# Fitting an antibody to a helix-turn-helix regulator

How does an antibody cover a hydrophobic patch bordered by charged and polar side chains? Burying valine, methionine and isoleucine is favorable, but burying a neighboring aspartate is costly unless something replaces the water it loses. This is the problem posed by our target, a helix-turn-helix transcriptional regulator from Lactobacillales.

Target sequence: MYKYLTEVNFEKNSLEYKNILVKLGKNIKHHRIEQDYSLTDVSVMTDISTSYLSKLENGKAPKPSVYTFLKICIAIKMEPRLLFNKVNLFLL

Starting antibody Fv: VH: QVQLQQSGTELVMPGASVKMSCKASGYNIIYDLMHWVKQRPGQGLEWIGSIFAFLGTTSHNEKFKGKATLTVDESSSTAYMQLSSLTSEDSAVYFCSRAAGKGRIAAYWGQGTSVTVSS VL: DIVLTQSPAILSVSPGERVSFSCRASQNIGKNLHWYQQRTNESPRLIIKYVSQLVSGIPSRFSGSGSGTDFTLSINSVESEDIADYYCQQTRSRPLTFGGGTKLELK

The predicted pose of the binder on its target:
């Protein structure tokens, strides 16, 4: 019997949570640049400010919603699962 | 191949409206941002606004808010811009342009629609 | 609005000469600066994106440099087909804005 024991602190200000948001933001930024979209392009597509988009890409956006991520994925042609690329919550 | 074919020259009266078209081929028009740009003789290029039909979002240069209305008809693969309350300052060439293509794809521009507002 | 100032208004050069086009932004735009070429009676054509990234199909004699507020487009050996108006554009913030343009002429 394998034990899957991952004790990760997901309080919104924890280092673990912040590190995950940074990884999600990096995945979005990488895909956006790969598809040749500027922040302004995404802003006009999604009606999200360039300031908020920049914070989100740097893992600094407060409480980003699934809706916000999905709008961005649609705009930059990103499969939503790639948002979590190289994000491991339960590493043993 | 990507092409943007714009409607023909318009000669219109002051106070009227004009609706010009930009037919897209070689890609699906709703998945990419479409820009509209104004060029007056002897003057540079001026961004009017943009439309992203997939999400139904539009963005305008504040100068053109209320002047320009942007729409897309997916079934005909055609973007439209309507200009209202025309004045001589609206006499220009108007371009549609596919913004920020995938990867290294160059931006595609229509050939332009010339609008002349006669007094 | 972010104002882009292009100088000079007109560049006159002989074939084979190196030429540089200046674009200055009224505030820091990072590398969100792009260059367009427009020949007489033609639509604008994107030649460089993000300051220095040459667009596919554009001759290697074109190059770009700069960051922040000062940007340069260069042609290292001007050819007759390069006679056109050149515009810079910023995509840092709305409204998207263009420079006033620089006309390239042959002597």
């Amino acid at each position: 019997m394998y034990k899957y024991l991952t004790e990760v602190n997901f309080e919104k200000n924890s280092l673990e949570y912040k590190n995950i948001l940074v990884k999600l933001g990096k995945n979005i930024k990488h895909h956006r640049i790969e598809q040749d979209y500027s922040l302004t392009d995404v802003s006009v597509m999604t009606d999200i400010s360039t300031s908020y988009l920049s914070k989100l890409e740097n893992g600094k956006a407060p409480k980003p919603s699934v809706y916000t991520f999905l709008k961005i994925c649609i705009a930059i042609k990103m499969e939503p699962r790639l948002l979590f690329n190289k994000v491991n919550l339960f590493l043993l | 191949q990507v092409q943007l074919q714009q409607s023909g020259t318009e000669l219109v009266m002051p106070g009227a409206s004009v609706k010009m078209s930009c037919k897209a081929s070689g890609y699906n028009i709703i998945y990419d941002l479409m820009h509209w740009v104004k060029q007056r003789p002897g003057q540079g290029l001026e961004w009017i606004g943009s439309i992203f039909a997939f999400l139904g979002t539009t963005s305008h240069n504040e100068k053109f808010k209320g002047k320009a209305t942007l729409t897309v008809d997916e079934s005909s693969s055609t973007a439209y811009m309507q200009l209202s309350s025309l004045t001589s300052e609206d006499s220009a060439v108007y371009f549609c342009s596919r913004a920020a293509g995938k990867g290294r794809i160059a931006a595609y521009w229509g050939q332009g629609t010339s609008v002349t507002v006669s007094s | 609005d972010i104002v882009l100032t292009q100088s000079p208004a007109i560049l006159s050069v002989s074939p084979g000469e190196r030429v540089s086009f200046s674009c200055r932004a009224s505030q820091n735009i990072g590398k969100n600066l792009h260059w367009y070429q427009q020949r007489t009676n033609e639509s604008p054509r994107l030649i460089i994106k993000y300051v220095s990234q040459l667009v596919s199909g554009i001759p290697s004699r074109f190059s770009g440099s700069g960051s922040g507020t000062d940007f340069t487009l260069s042609i290292n050996s001007v050819e007759s087909e390069d006679i056109a108006d050149y515009y810079c554009q910023q995509t840092r913030s709305r409204p998207l804005t263009f420079g006033g343009g620089t006309k390239l002429e042959l002597k």

Every structure and mutational effect here comes from computer prediction, with nothing measured. Numbering is sequential along each chain. Antibody residues are marked heavy or light, and the others belong to the target.

At the start, heavy Leu33 and CDR-H2 cover the patch formed by target Val44, Met45, Ile74 and Ala75, while the CDR-L3 backbone hydrogen-bonds to target Thr40. Each candidate is built on the current lead and compared with it.

## The heavy-chain loops

Problem: Is heavy Asp32Asn, in CDR-H1, predicted to strengthen or weaken the complex?

Solution: It does neither, so the current lead stands. The aspartate's hydrogen bond to target Tyr37 disappears, and the neutral amide only grazes Lys77. Light-chain contacts with target Asp36 and Ser38 also thin out, suggesting that this edge tolerates change.

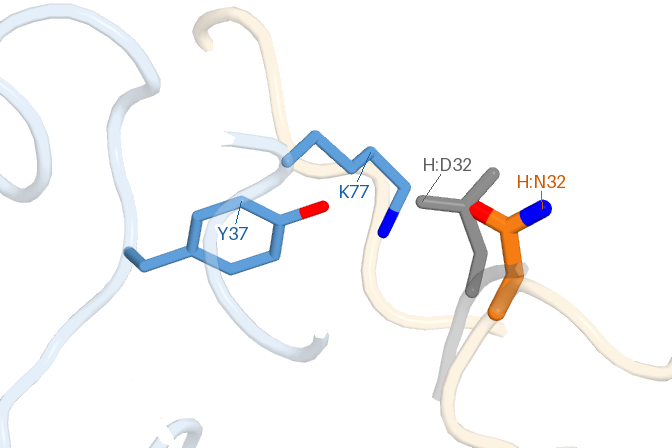
Heavy Asp32Asn, with the old side chain in gray, the new in orange, and target Tyr37 and Lys77 in blue. Throughout, dashed lines are the polar contacts of just the one model drawn; the description keeps to bonds found in a majority of the models.

Problem: Would you classify predicted binding after heavy Leu33Phe/Phe52Gly/Ala99Ile as increased, decreased or unchanged?

Solution: Greatly decreased. In the current lead, heavy Leu33 and Phe52 cover the hydrophobic patch, and heavy Ala99 brushes target Asp41. The candidate cannot be placed reliably. Removing one ring while adding bulk elsewhere may spoil the fit, but we cannot apportion the blame.

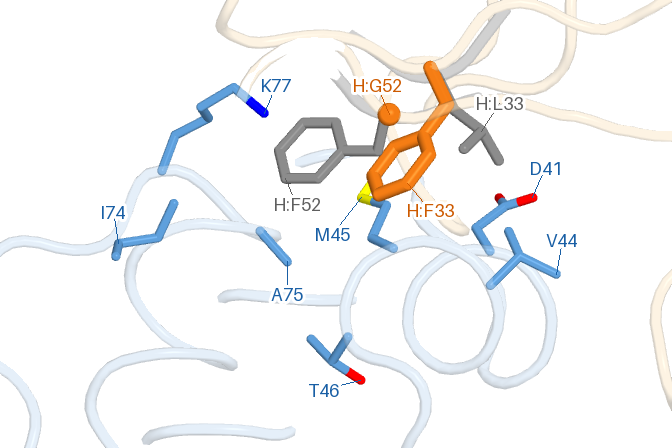
Heavy Leu33Phe/Phe52Gly laid onto the earlier pose, near target Asp41, Val44, Met45, Ile74 and Ala75.

Problem: In which direction does heavy Ala100Tyr, in CDR-H3, push predicted binding?

Solution: Nowhere; it stays about level, and alanine remains. Alanine skims target Gln35, Asp36, Tyr37 and Asp41, whereas tyrosine finds no lasting partner. The salt bridge from light Lys49 to target Asp36 is among the losses, while heavy Thr57 gains packing against target Thr46.

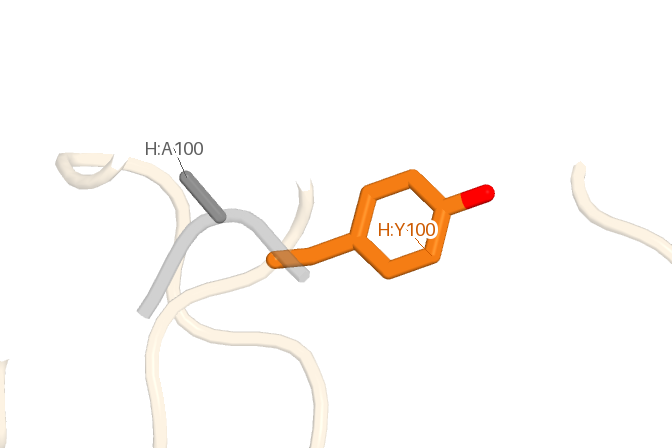
Heavy Ala100Tyr, with the old binder laid onto the new pose and no target residue close enough to draw.

Problem: Does heavy Phe52Ile, in CDR-H2, strengthen or weaken the modelled complex?

Solution: It weakens it severely, leaving no trustworthy pose. Phenylalanine lies against target Met45, Ile74 and Ala75. Isoleucine is also hydrophobic, so the ring's reach and flat shape probably matter.

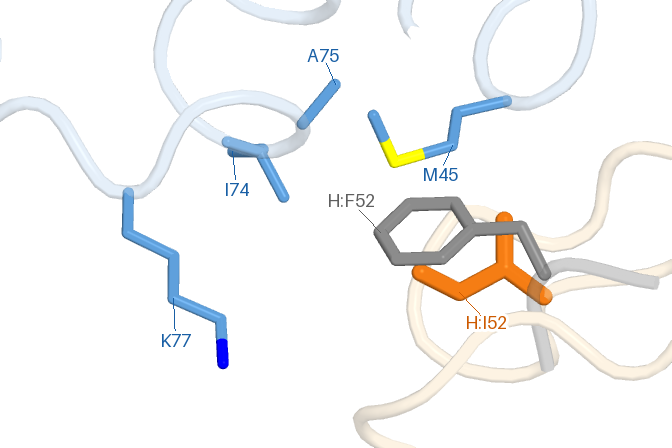
Heavy Phe52Ile with target Met45, Ile74, Ala75 and Lys77.

## CDR-H3 and the surrounding rim

Problem: Is predicted binding increased, decreased or unchanged by heavy Lys102Gly, in CDR-H3?

Solution: Increased, and this becomes the current lead. Lysine rests against target Gln35, while glycine only skims that region. The pose shifts, and heavy Arg104 gains salt bridges to target Asp36 and Asp41. A small, flexible residue may let the loop bring its arginine to those acids.

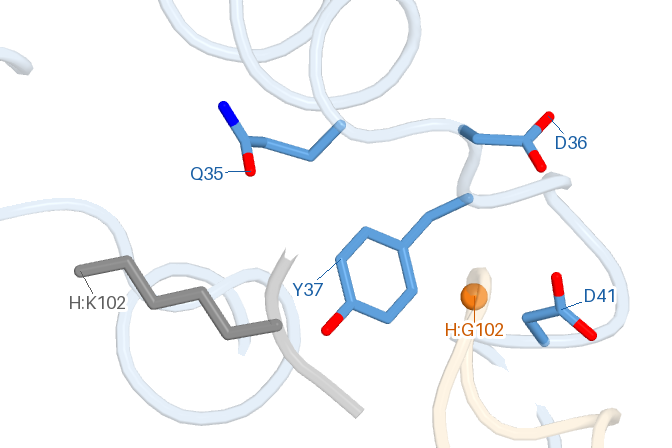
Heavy Lys102Gly, with the old binder laid onto the new pose, beside target Gln35, Asp36, Tyr37 and Asp41.

Problem: Which way does heavy Asp32Glu/Leu55Trp/Gly102Trp push computed binding?

Solution: Steeply downward. In the current lead, heavy Asp32 pairs with target Lys77, and heavy Leu55 fits against target Thr46, Lys71 and Ile74. Two bulky tryptophans could crowd the interface, though without a dependable pose the cause stays uncertain.

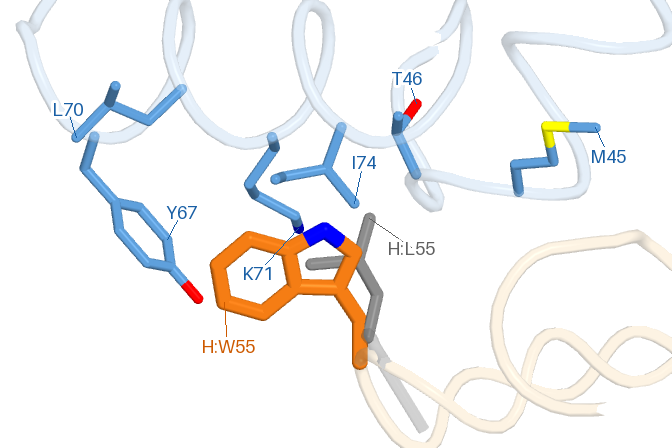
Heavy Leu55Trp with target Met45, Thr46, Tyr67, Leu70, Lys71 and Ile74.

Problem: Is heavy Gly102Tyr expected to strengthen or weaken the complex?

Solution: It weakens it greatly. Tyrosine makes no stable contact where glycine brushed the surface, the pose moves, and heavy Arg104 loses its salt bridges. Since glycine outperforms both lysine and tyrosine, this position seems to favor smallness or backbone freedom.

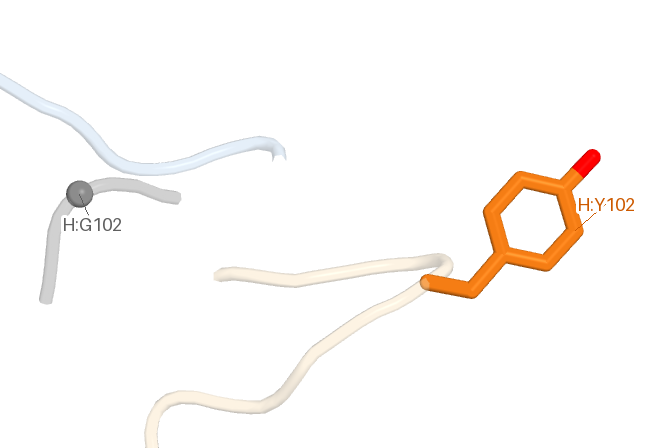
Heavy Gly102Tyr, with the old binder laid onto the new pose and no target residue in drawing range.

Problem: How would you classify the predicted effect on binding of heavy Asp32Ile/Phe52Tyr with light Tyr50Arg?

Solution: A large decrease, with no reliable pose. The mutations remove the charge paired with target Lys77, add a hydroxyl at the hydrophobic patch, and replace the CDR-L2 tyrosine that hydrogen-bonds to target Asp36. Any of these could contribute.

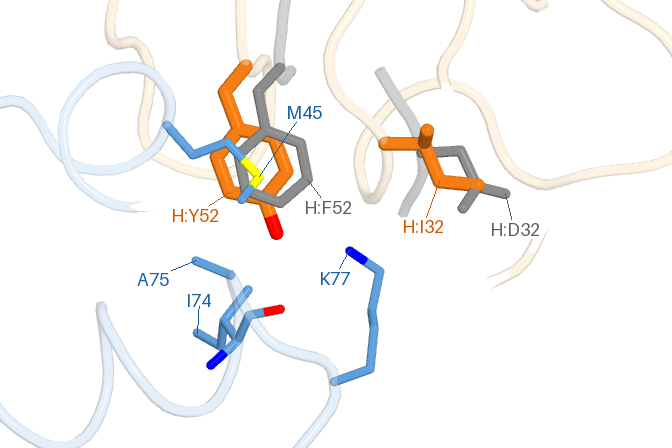
Heavy Asp32Ile/Phe52Tyr with target Met45, Ile74, Ala75 and Lys77.

Problem: In which direction does heavy Phe54Leu/Arg104Thr with light Val55Met push predicted binding?

Solution: Upward, and all three enter the current lead. In a shifted pose, heavy Thr104 trades arginine's salt bridges for packing against target Thr40, Asp41 and Val44, with side-chain and backbone hydrogen bonds to Asp41. Heavy Leu54 keeps the contact with target Ile74, light Met55 has no steady partner, and heavy Ser59 gains a hydrogen bond to the target's Val44 backbone. Threonine's hydroxyl and methyl plausibly suit this mixed surface, but its contribution is not isolated.

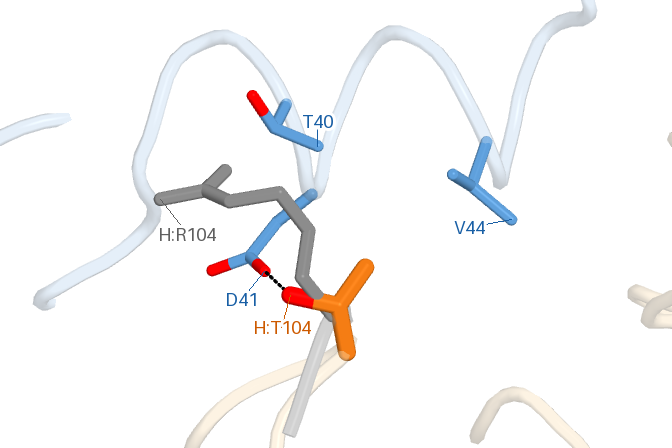
Heavy Arg104Thr, with the old binder laid onto the new pose, beside target Thr40, Asp41 and Val44.

## Both chains around the Thr40–Met45 helix

Problem: Does light Asn32Ser, in CDR-L1, strengthen or weaken the predicted complex?

Solution: It does neither, and asparagine stays. Neither of these small polar residues engages the target consistently.

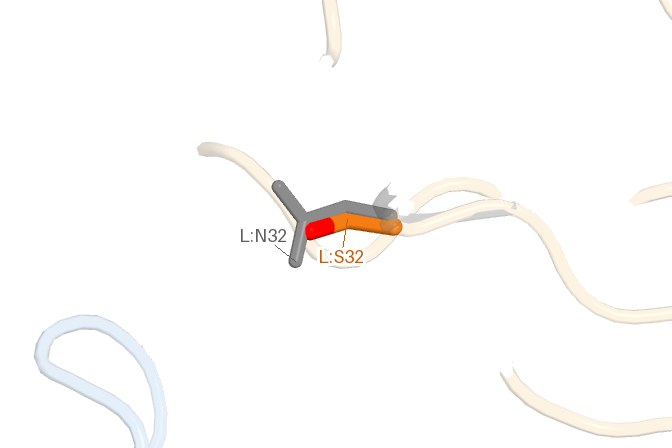
Light Asn32Ser, with no target residue near enough to show.

Problem: Is computed binding increased, decreased or unchanged by heavy Thr104Tyr?

Solution: Sharply decreased. Tyrosine still meets target Thr40, Asp41 and Val44, but the side-chain hydrogen bond to Asp41 vanishes, as do heavy Ser59's bonds to target Val44 and Asp47. The long ring probably carries its hydroxyl too far out to replace threonine's.

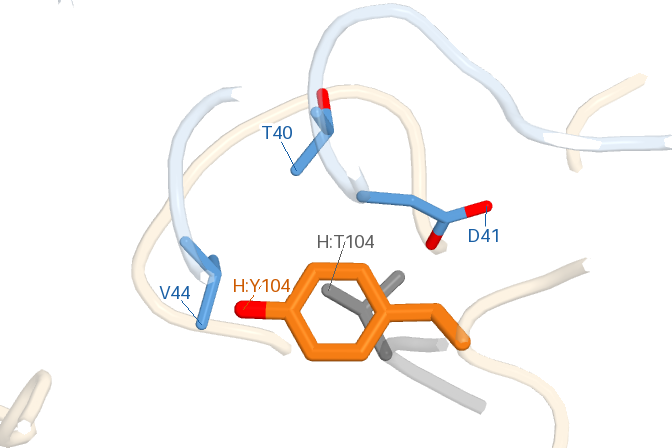
Heavy Thr104Tyr with target Thr40, Asp41 and Val44.

Problem: Which way does heavy Leu33Met, in CDR-H1, push modelled binding?

Solution: Downward. Both residues lie against target Val44 and Met45, so the contacts do not explain the loss. Perhaps the more flexible methionine costs more to hold still.

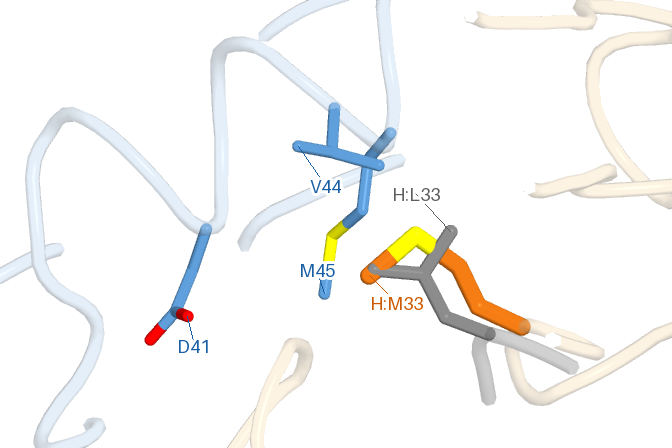
Heavy Leu33Met with target Asp41, Val44 and Met45.

Problem: Is light Thr91Tyr, in CDR-L3, predicted to strengthen or weaken the complex?

Solution: It does neither, and is not kept. The backbone bond to target Thr40 persists, and the ring reaches target Ser38. Heavy Gly102 and Gly103 gain backbone bonds to target Asp41 while heavy Thr104 loses its own, so gains and losses may cancel.

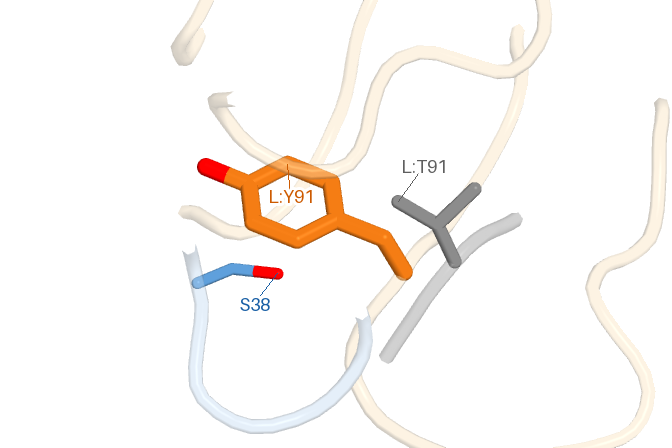
Light Thr91Tyr beside target Ser38.

Problem: Does heavy Gly101Gln with light Thr91Val/Arg94Met leave predicted binding increased, decreased or unchanged?

Solution: Decreased. Heavy Gln101 finds no steady partner, and light Val91 retains the backbone bond to target Thr40. Light Met94 still touches target Val44 but lacks arginine's hydrogen bond to Ser43 and salt bridge to Asp47. That loss is a plausible cause, though the mutations are not separated.

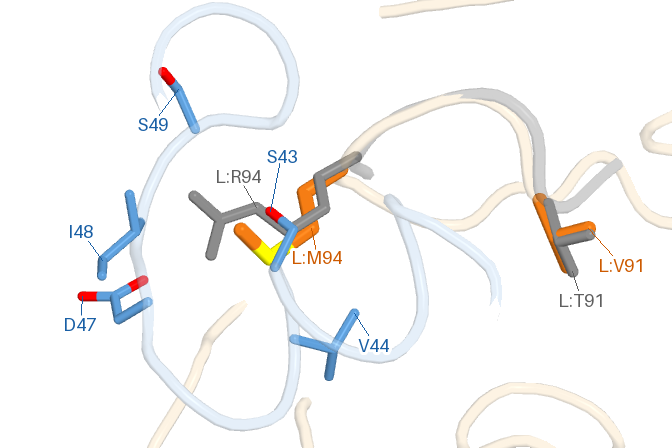
Light Thr91Val/Arg94Met with target Ser43, Val44, Asp47, Ile48 and Ser49.

Problem: In which direction does heavy Ser50Asp, in CDR-H2, push expected binding?

Solution: Far downward. Both residues only graze target Val44. Heavy Thr57 gains contacts, but heavy Ser59 loses hydrogen bonds and heavy Thr104 loses its packing against target Thr40. A carboxylate beside a hydrophobic patch probably pays heavily for shedding water.

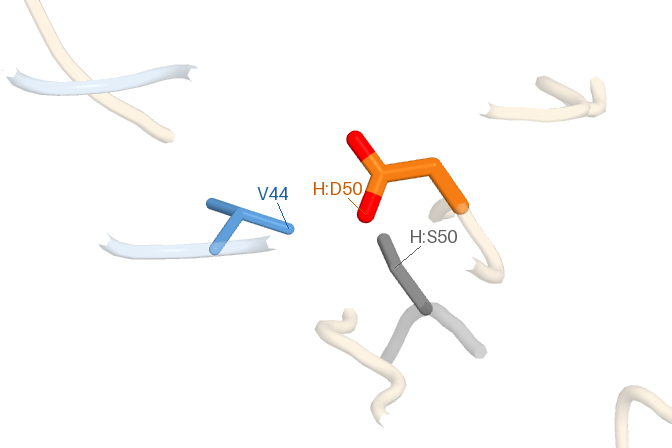
Heavy Ser50Asp beside target Val44.

Problem: Does heavy Ala99Gly, at the base of CDR-H3, strengthen or weaken the modelled complex?

Solution: It strengthens it, and joins the current lead. Neither residue holds a contact with the target, so the interface offers no direct explanation. Removing the methyl group might help the loop settle.

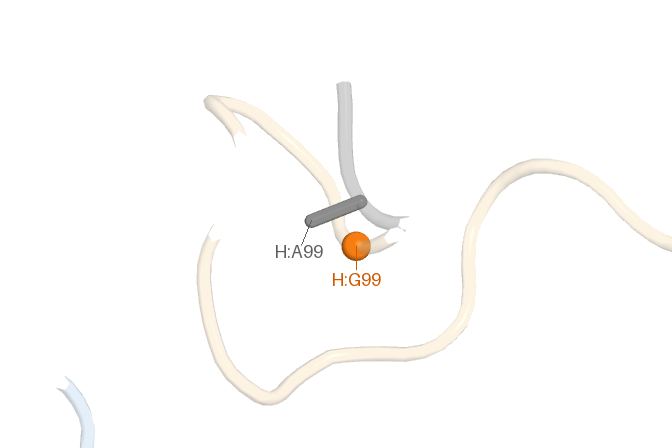
Heavy Ala99Gly, with no target residue close enough to appear.

Problem: Would you classify predicted binding after heavy Leu33Tyr as increased, decreased or unchanged?

Solution: Greatly decreased. Tyrosine keeps the packing against target Val44 and Met45 and even adds a hydrogen bond to Asp41, while light Arg94 loses packing against target Asp47. These changes hardly account for so large a drop. With methionine also faring worse, leucine's compact, branched shape seems to matter.

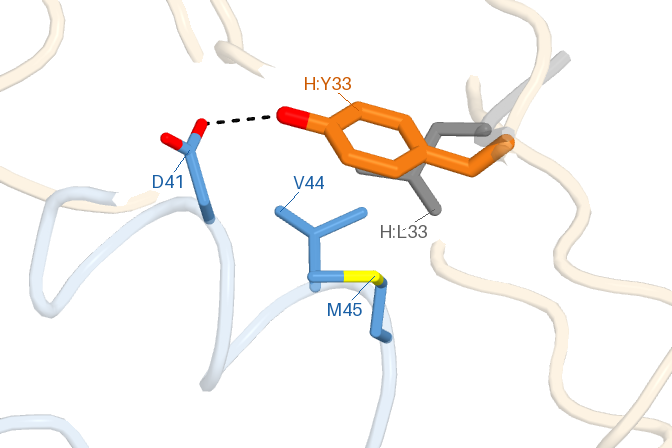
Heavy Leu33Tyr with target Asp41, Val44 and Met45.

Problem: Which way does light Arg94Tyr, in CDR-L3, push predicted binding?

Solution: Downward. Arginine hydrogen-bonds to target Ser43, lies along Val44 and pairs with Asp47, and tyrosine sustains none of this. As with the candidate carrying methionine here, the result suggests a preference for a long, positive side chain.

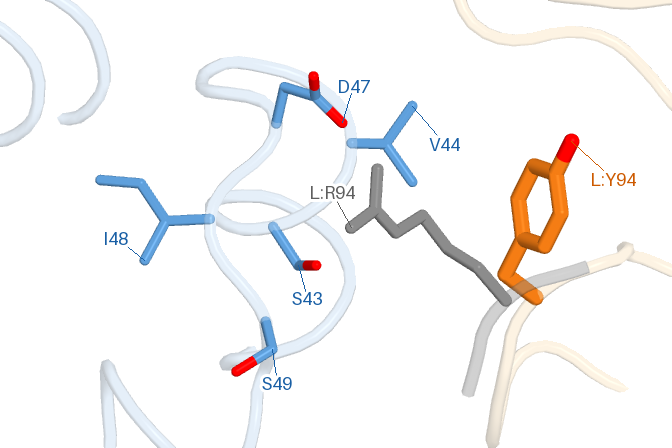
Light Arg94Tyr with target Ser43, Val44, Asp47, Ile48 and Ser49.

## The interface as a whole

The best design carries heavy Phe54Leu/Ala99Gly/Lys102Gly/Arg104Thr and light Val55Met. It is predicted to bind far better than the start, and its interface is modelled with confidence.

Final sequence: VH: QVQLQQSGTELVMPGASVKMSCKASGYNIIYDLMHWVKQRPGQGLEWIGSIFALLGTTSHNEKFKGKATLTVDESSSTAYMQLSSLTSEDSAVYFCSRGAGGGTIAAYWGQGTSVTVSS VL: DIVLTQSPAILSVSPGERVSFSCRASQNIGKNLHWYQQRTNESPRLIIKYVSQLMSGIPSRFSGSGSGTDFTLSINSVESEDIADYYCQQTRSRPLTFGGGTKLELK

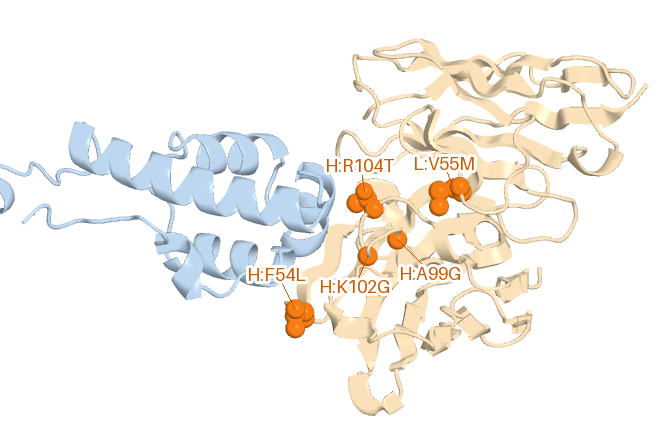
The final complex, with the target pale blue, the binder pale orange, and side chains that differ from the start as orange spheres.

What, then, does this target want? The predictions favor closely fitted hydrophobic side chains over its patch: heavy Leu33 on target Val44 and Met45, heavy Phe52 on target Met45 and Ala75, and heavy Leu54 and Leu55 on target Ile74. At the polar border they favor heavy Thr104 hydrogen-bonding to target Asp41, light Arg94 reaching target Ser43 and Asp47, and the CDR-L3 backbone holding target Thr40. The small hydroxyl side chains of heavy Thr57 and Ser59 bond to the target's backbone.

The predictions also favor glycine at heavy positions 99 and 102, although neither offers much contact. They argue against tyrosine at heavy 33, 102 or 104, aspartate at heavy 50, and giving up the ring at heavy 52 or the charge at light 94. On this surface, shape appears to matter more than added bulk or an extra hydrogen bond.